# Minibinder interface with a Pseudomonadota phage tail protein

Target, a phage tail protein from Pseudomonadota (possibly a single domain of it): MAAYVTRQGDVLDVVALKHYGRVSSSIVTAILEANYDLSEHGPILPGGLAIDLPDMTLPSSVQNGVSLWD

Starting minibinder, 91 residues: SEEELEELYERMKRTIDRALDLVYDLFADSDDPDADENAETIFNYKLKHVDWLIRKLKKSPNMEELIEAAEELREEVKERYEEFKERRRRR

Modelled complex:
């Protein structure tokens, strides 16, 4: 679990792309589930918000797990 | 307030412009097999974000000019996505 402090104007899909190197609706959903209060801010995040970026994206081909992509 | 909603619109527009510029920079000429899927995800989220803004604007009285601007922003996102797809096809 990595911590990230937002900058004013961050949006989760872009944060995910920059952090994980890829993005999908399931990745954005995982971030929202790890940060239950995040949806209260709407899609554009304020600066200085601490969010947890889960390691659950391990299904990436780099992580040596079973690939979930078909 | 009207002033707060105008600021929200301006913030949304800047956020969208930056996100789509990033998509172009990373993916327009990329050989990554996932480039099209990643780009499509970002474009779809930008459409969802503009739709959220339009719904928020419609809950307030007298926001017709901002609603029109947001609807134009939605069309700009669609146009940029079509342009992105055309550039990908020409590679």
């Amino acid at each position: 679990m990595a911590a990230y402090v937002t900058r004013q104007g961050d949006v989760l899909d872009v944060v995910a792309l920059k952090h994980y190197g890829r993005v999908s609706s399931s990745i954005v959903t995982a971030i929202l589930e790890a940060n239950y209060d995040l949806s209260e801010h709407g899609p554009i995040l304020p600066g200085g918000l601490a969010i947890d970026l889960p390691d659950m994206t391990l299904p990436s081909s780099v992580q040596n797990g079973v690939s979930l992509w078909d | 307030s009207e002033e707060e909603l105008e600021e929200l619109y301006e913030r949304m527009k800047r956020t969208i412009d930056r996100a789509l510029d990033l998509v172009y920079d990373l993916f327009a000429d990329s050989d990554d097999p996932d480039a099209d899927e990643n780009a499509e995800t970002i474009f779809n989220y930008k459409l969802k974000h503009v739709d959220w803004l339009i719904r928020k604007l419609k809950k307030s009285p007298n926001m017709e000019e901002l609603i029109e601007a947001a609807e134009e922003l939605r069309e700009e996102v669609k146009e940029r996505y079509e342009e992105f797809k055309e550039r990908r096809r020409r590679r």

## The site

The binder meets the target with two helices. On binder helix 1, Arg11, Met12 and Thr15 face target loop residues Gln8, Gly9, Val11 and Ile44, while Leu22, Leu26 and Phe27 lie against Leu17 and Lys18 of a target helix. On binder helix 2, Asn38 and Thr41 follow the target loop from Arg22 to Ser24. Binder Ile42, Tyr45 and Lys46 gather around target Asp13, and binder His49 and Trp52 rest on target Pro43.

All structures and outcomes here are computational predictions, not measurements. Each trial is compared with the reference, the best design so far, and its substitutions carry forward only when the variant becomes the new reference.

## Position 45 and the early turns of helix 1

In trial 1, R11L/M12Y/Y45H gives a large loss in predicted affinity. Binder Leu11 keeps the contact with target Ile44 but gives up Gln8, and binder Tyr12 reaches target Pro43 as well as Ile44. His45 still lies against target Asp13 and Val28 but misses Ser25, which the tyrosine reaches. Binder Leu22 and Leu26 also lose their contacts. The loss cannot be assigned to any one substitution.

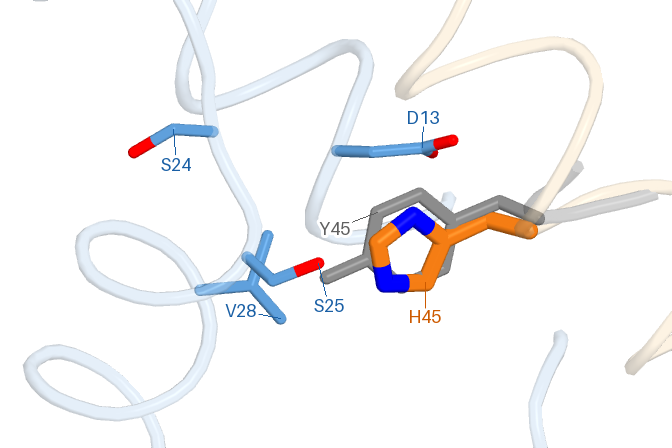
Y45H beside target Asp13, Ser24, Ser25 and Val28, with the old side chain gray, the new one orange and target residues blue. These views use one predicted model apiece and draw its polar contacts as dashes; the discussion ignores those that don't recur across predictions.

After R11S/M12I/Y45N in trial 2, the binder is predicted to hold the target far more loosely than the reference does. Binder Ser11 only grazes target Ile44, while Ile12 preserves the methionine's contact there. Asn45 hydrogen-bonds to target Asp13 but reaches neither Ser25 nor Val28. The new bond apparently does not make up for the packing this variant loses.

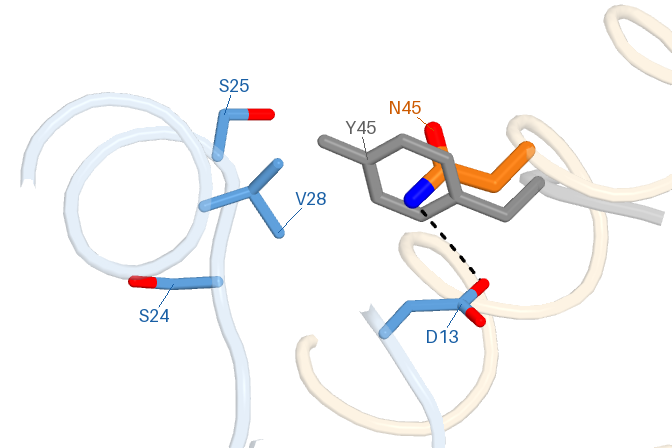
Y45N with target Asp13, Ser24, Ser25 and Val28.

Trial 3 puts Y45M alone on the binder, and predicted binding is sharply down. Methionine touches target Asp13 but leaves Ser25 and Val28 uncovered. This isolates position 45 as important, and suggests that a flexible hydrophobic chain cannot replace a broad ring spanning this surface.

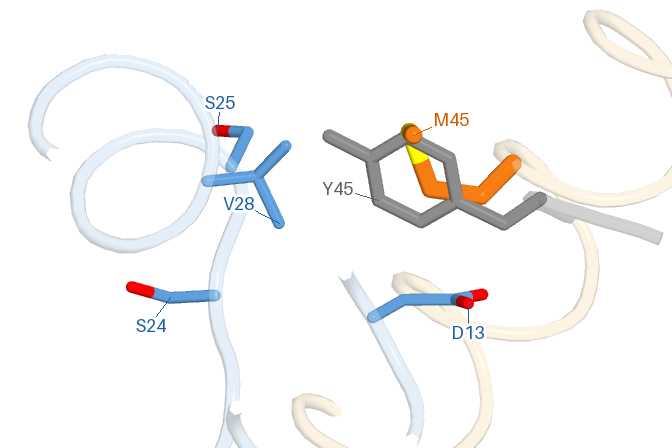
Y45M with target Asp13, Ser24, Ser25 and Val28.

## Around target Val14, Lys18 and Pro43

The computed verdict on A19V/L22Q/W52M, trial 4, is essentially unchanged binding. On binder helix 1, Val19 settles against target Val14, which alanine hardly reaches, while Gln22 only brushes target Val14 and Lys18. On helix 2, Met52 takes over the tryptophan's contact with target Pro43. Elsewhere, binder Arg18 gains a hydrogen bond to the target Gly9 backbone, and binder Leu26 and Ile42 lose target Leu17. Gains and losses may cancel, and the reference stays.

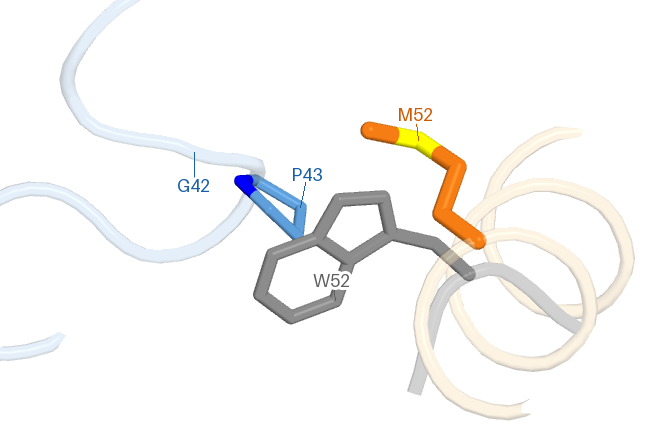
W52M next to target Gly42 and Pro43.

In trial 5, variant L22D shows a loss in predicted affinity. Binder Leu22 lies against target Lys18, and aspartate replaces that packing with a salt bridge. The charges match, but an exposed ion pair competes with water, and here it may be worth less than nonpolar contact along the lysine side chain.

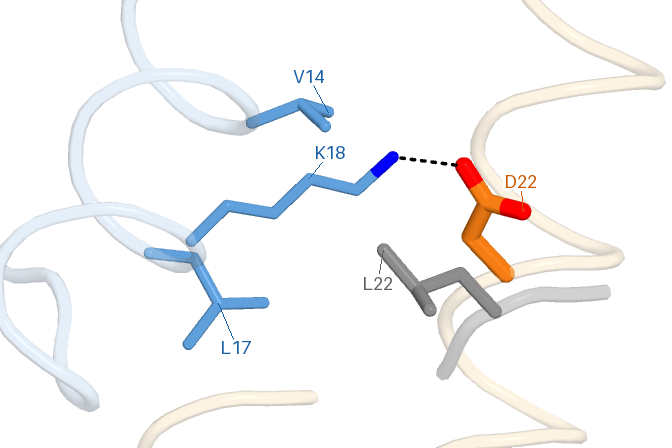
L22D facing target Val14, Leu17 and Lys18.

## The target Arg22 loop

After N38D in trial 6, the modelled binder holds the target more tightly than the reference does. Asn38, on binder helix 2, touches target Arg22 and hydrogen-bonds to the Val23 backbone. Aspartate gives up that bond, packs against both residues and forms a salt bridge with Arg22. Binder Asp34 now pairs with the same arginine, so the gain plausibly comes from an acidic patch around its positive charge. This variant becomes the reference.

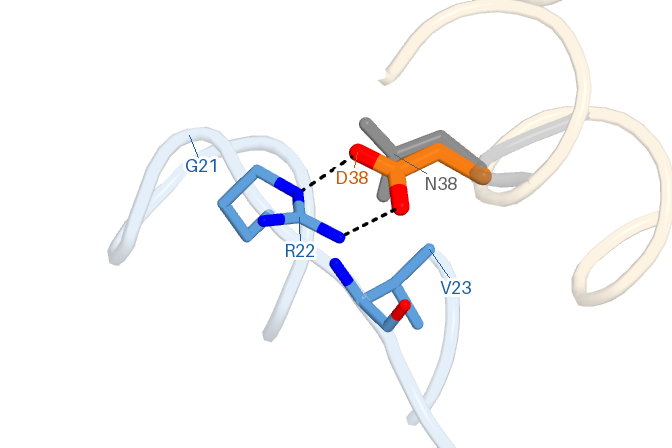
N38D beside target Gly21, Arg22 and Val23.

## Around target Asp13

With I42Q/Y45K/K46D on the binder in trial 7, predicted binding falls steeply. In the reference, Ile42 contacts target residues including Leu17 and Val23, Tyr45 spans target Asp13, Ser25 and Val28, and Lys46 forms a salt bridge with Asp13. The variant cannot be placed reliably on the target, so its contacts are unknown. Losing hydrophobic packing and bringing a negative charge toward Asp13 are both plausible causes.

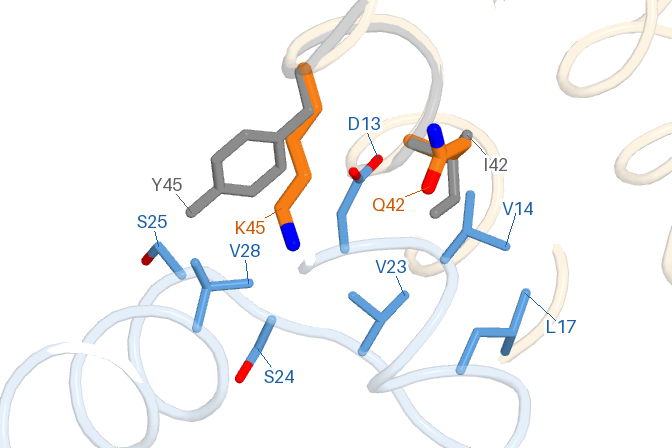
Y45K and I42Q laid onto the earlier design's pose, with target Asp13, Val14, Leu17, Val23, Ser25 and Val28.

For R11Q/D29N/K46R, trial 8, the predicted verdict is improved binding. Binder Gln11 touches target Ile44 as the arginine does, and loop position 29 has no lasting contact before or after. Arg46 retains the salt bridge with target Asp13. Its guanidinium group may pair better with the carboxylate, but the contacts do not explain the gain or show which substitution supplies it. All three join N38D in the new reference.

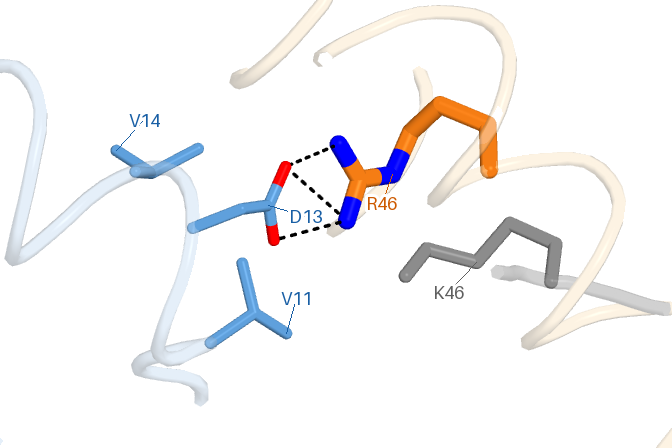
K46R with target Val11, Asp13 and Val14.

In trial 9, variant Y45F shows no real change in predicted affinity. Phenylalanine covers target Asp13, Ser25 and Val28 just as tyrosine does. Set beside the methionine result, this suggests that the six-membered ring does the work and the hydroxyl is dispensable. The reference keeps Tyr45.

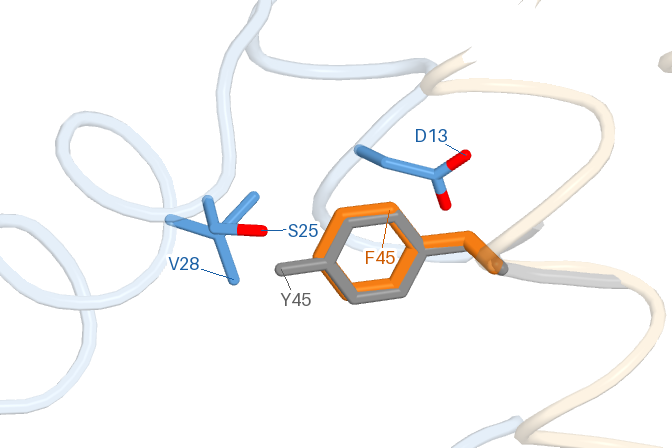
Y45F against target Asp13, Ser25 and Val28.

## The periphery and the face of helix 2

After V23A/K58R/S60A in trial 10, the binder is expected to hold on about as tightly as the reference. These binder positions lie in helix 1, helix 2 and a loop, respectively, and none contacts the target consistently in either form. Binder Leu22 loses target Lys18 and binder Ile42 loses target Val14, with no evident net cost. The substitutions are not kept.

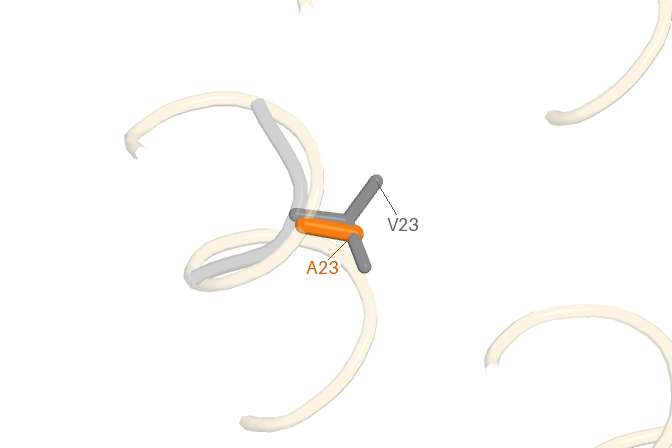
V23A on the binder, with no target residue near enough to draw.

Trial 11 makes Q11R/D38N/Y45L, and computed binding is far below the reference. No dependable bound arrangement emerges. Positions 11 and 38 return to their starting residues, removing the Asp38 charge that pairs with target Arg22, and leucine replaces the ring over target Asp13, Ser25 and Val28. Since the starting design docks with Arg11 and Asn38, Y45L is the likeliest source of disruption, though it is not isolated.

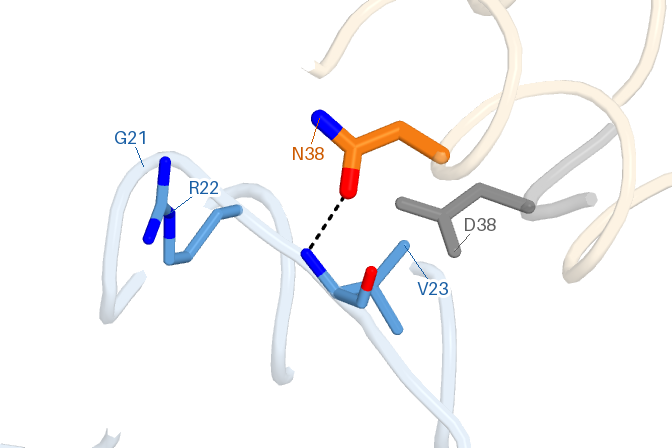
D38N with target Gly21, Arg22 and Val23.

The verdict on S60A alone, trial 12, is unchanged binding in the prediction. Neither serine nor alanine at this binder loop position keeps contact with the target, which fits the neutral result. Ser60 stays.

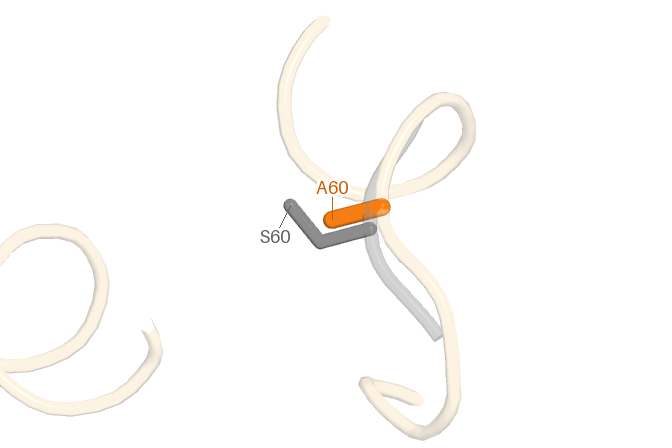
S60A on the binder, with no target residue close enough to show.

In trial 13, P33V/D34E/Y45H brings a large loss in modelled affinity. Binder loop position 33 has no stable contact either way. Glu34 still touches target Arg22 but loses the salt bridge despite keeping the charge. His45 hydrogen-bonds to target Asp13 and touches Val28, yet again misses Ser25. Both changes could contribute, as could removing the proline. As in trial 2, a hydrogen bond from position 45 does not rescue the variant.

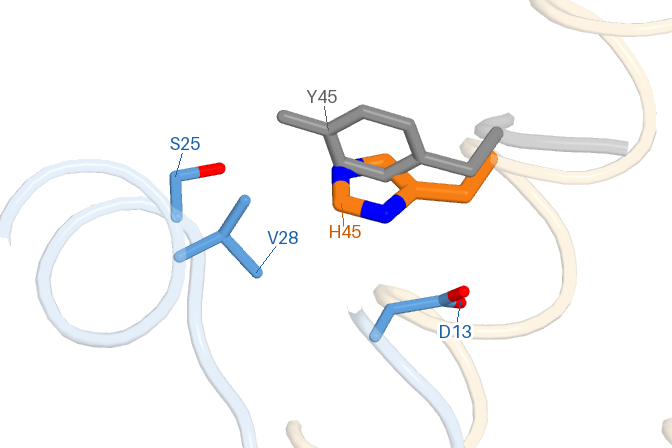
Y45H with target Asp13, Ser25 and Val28.

## Target Leu17 and its surroundings

After L22F/E37Q/I42G in trial 14, the predicted hold on the target is looser than the reference's. Binder Phe22 extends across target Val14, Leu17 and Lys18, while Gln37 loses a marginal contact with target Arg22. Gly42 gives up the isoleucine's packing against target Asp13, Val14, Leu17 and Val23, leaving only a faint touch on Asp13. Glycine probably leaves a hollow and may weaken helix 2, which could mask any benefit from Phe22.

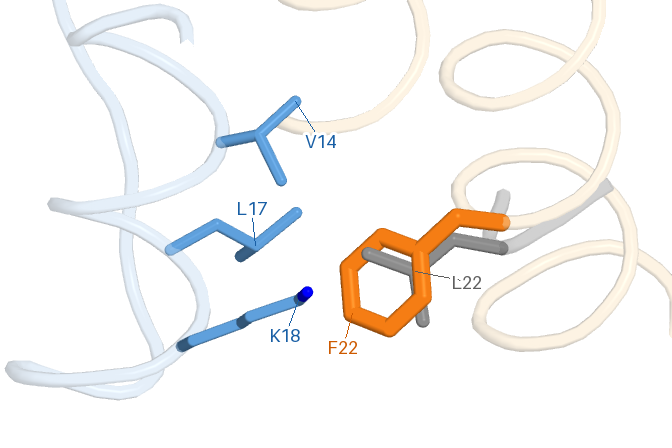
L22F facing target Val14, Leu17 and Lys18.

With M12Y/A19G/F27H on binder helix 1 in trial 15, predicted binding drops a long way. Tyr12 adds target Pro43 to its Ile44 contact, but Gly19 loses a slight contact with target Val14, and His27 scarcely reaches target Leu17. Binder Leu26 also comes away from Leu17. Uncovering that hydrophobic side chain and placing glycine in a helix are both reasonable explanations, and this trial cannot separate them from an effect of Tyr12.

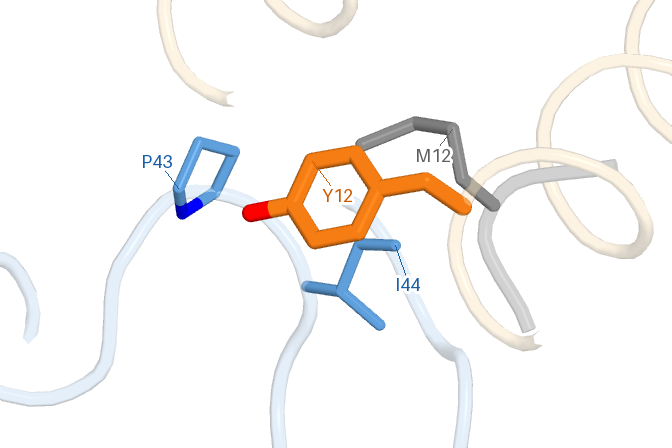
M12Y beside target Pro43 and Ile44.

The computed verdict on F27V/D38T/R46M, trial 16, is greatly reduced binding. Binder Val27 falls short of target Leu17. Thr38 hydrogen-bonds to the target Val23 backbone but has no salt bridge to Arg22, and Met46 only skims target Val11, Asp13 and Val14 where arginine pairs with Asp13. New hydrogen bonds from binder Gln11 to target Gln8 and binder Thr15 to the target Gly9 backbone do not compensate. The lost charge pairs and packing probably share responsibility.

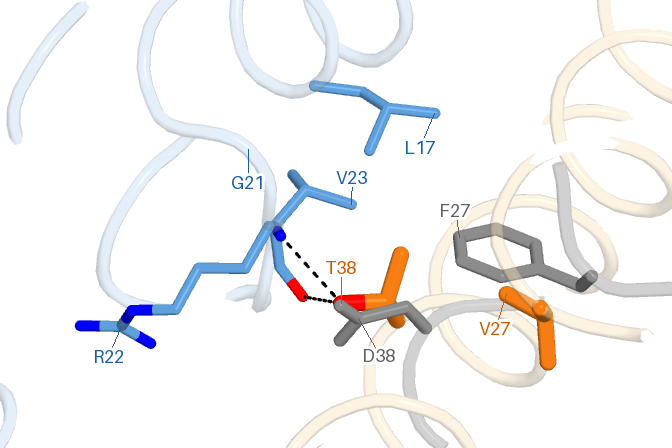
D38T and F27V with target Leu17, Gly21, Arg22 and Val23.

## Helix 2, from target Pro43 to Val23

In trial 17, variant H49Y shows a loss in predicted affinity. Tyrosine keeps the histidine's contacts with target Val11 and Pro43, and adds packing and a hydrogen bond to Asp13. Meanwhile, binder Thr15 shifts from target Val11 to Gly9 and Ile44, and binder Ile42 loses target Val14. The larger ring may crowd its neighbours, although the contacts offer no clear explanation.

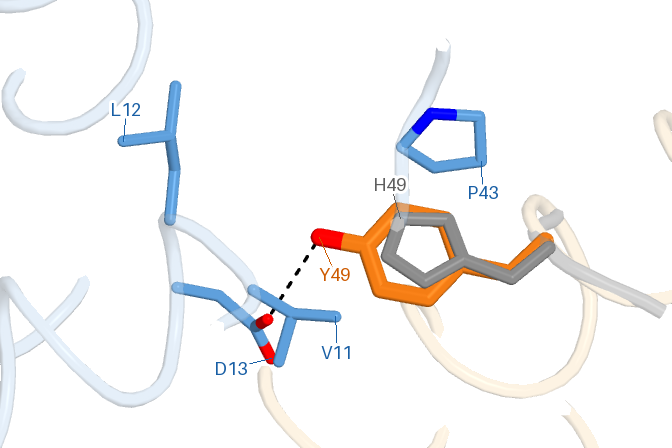
H49Y among target Val11, Leu12, Asp13 and Pro43.

After T41Y/I42N/W52M in trial 18, the binder is predicted to hold on far more loosely, and its position on the target is too uncertain to read contacts. Tyrosine adds bulk where Thr41 meets target Val23 and Ser24, and asparagine puts a polar group in the largely hydrophobic seat of Ile42. W52M, opposite target Pro43, also occurs in the neutral trial 4, so suspicion falls mainly on positions 41 and 42.

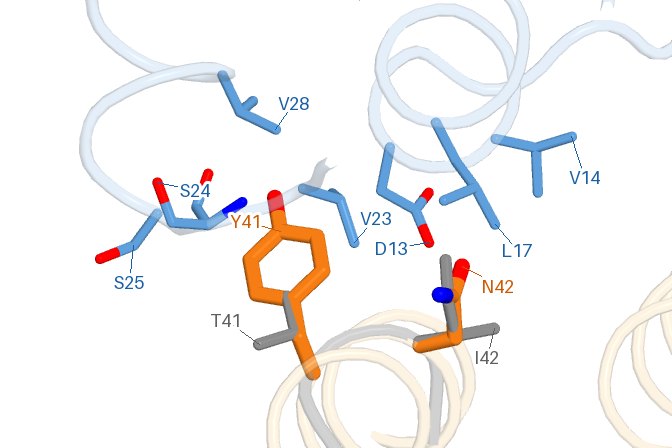
T41Y and I42N laid onto the earlier design's pose, with target Asp13, Val14, Leu17, Val23 and Ser24.

## The whole interface

The best design is the trial 8 variant, carrying R11Q/D29N/N38D/K46R. Its predicted binding is far better than that of the starting design, and its interface is modelled with confidence.

Final sequence: SEEELEELYEQMKRTIDRALDLVYDLFANSDDPDADEDAETIFNYRLKHVDWLIRKLKKSPNMEELIEAAEELREEVKERYEEFKERRRRR

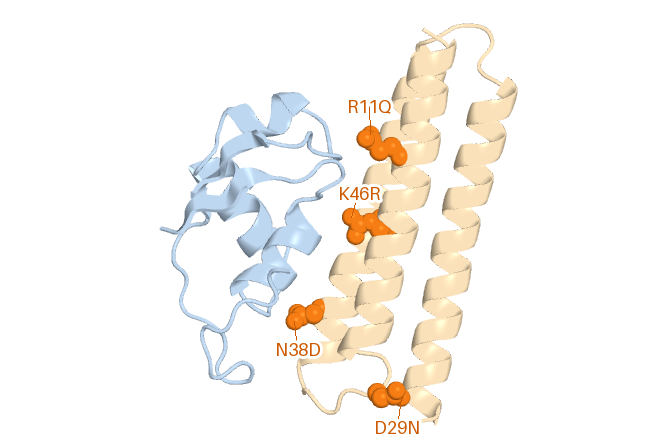
The final complex, with the target pale blue, the binder pale orange and side chains that differ from the start as orange spheres.

The predictions favor an interface centred on binder helix 2. Position 45 calls for tyrosine or phenylalanine across target Asp13, Ser25 and Val28. Every other residue tried there accompanies a large loss, although only methionine is tested alone. Position 42 appears to need a hydrophobic side chain such as isoleucine against target Leu17 and Val23, on the evidence of combined substitutions.

Around that packing, the predictions favor complementary charges: binder Asp34 and Asp38 toward target Arg22, and a positive residue at 46, arginine in the best design, toward target Asp13. Histidine is preferred to tyrosine at binder position 49. On helix 1, they favor keeping nonpolar Leu22, Leu26 and Phe27 over target Leu17 and Lys18.

The changes to avoid are those that shrink these packing residues or make them polar, above all at 42 and 45, and those that remove the charge pairs. An added polar contact is not enough in itself: both the salt bridge from Asp22 and the hydrogen bond from Tyr49 come with weaker predicted binding.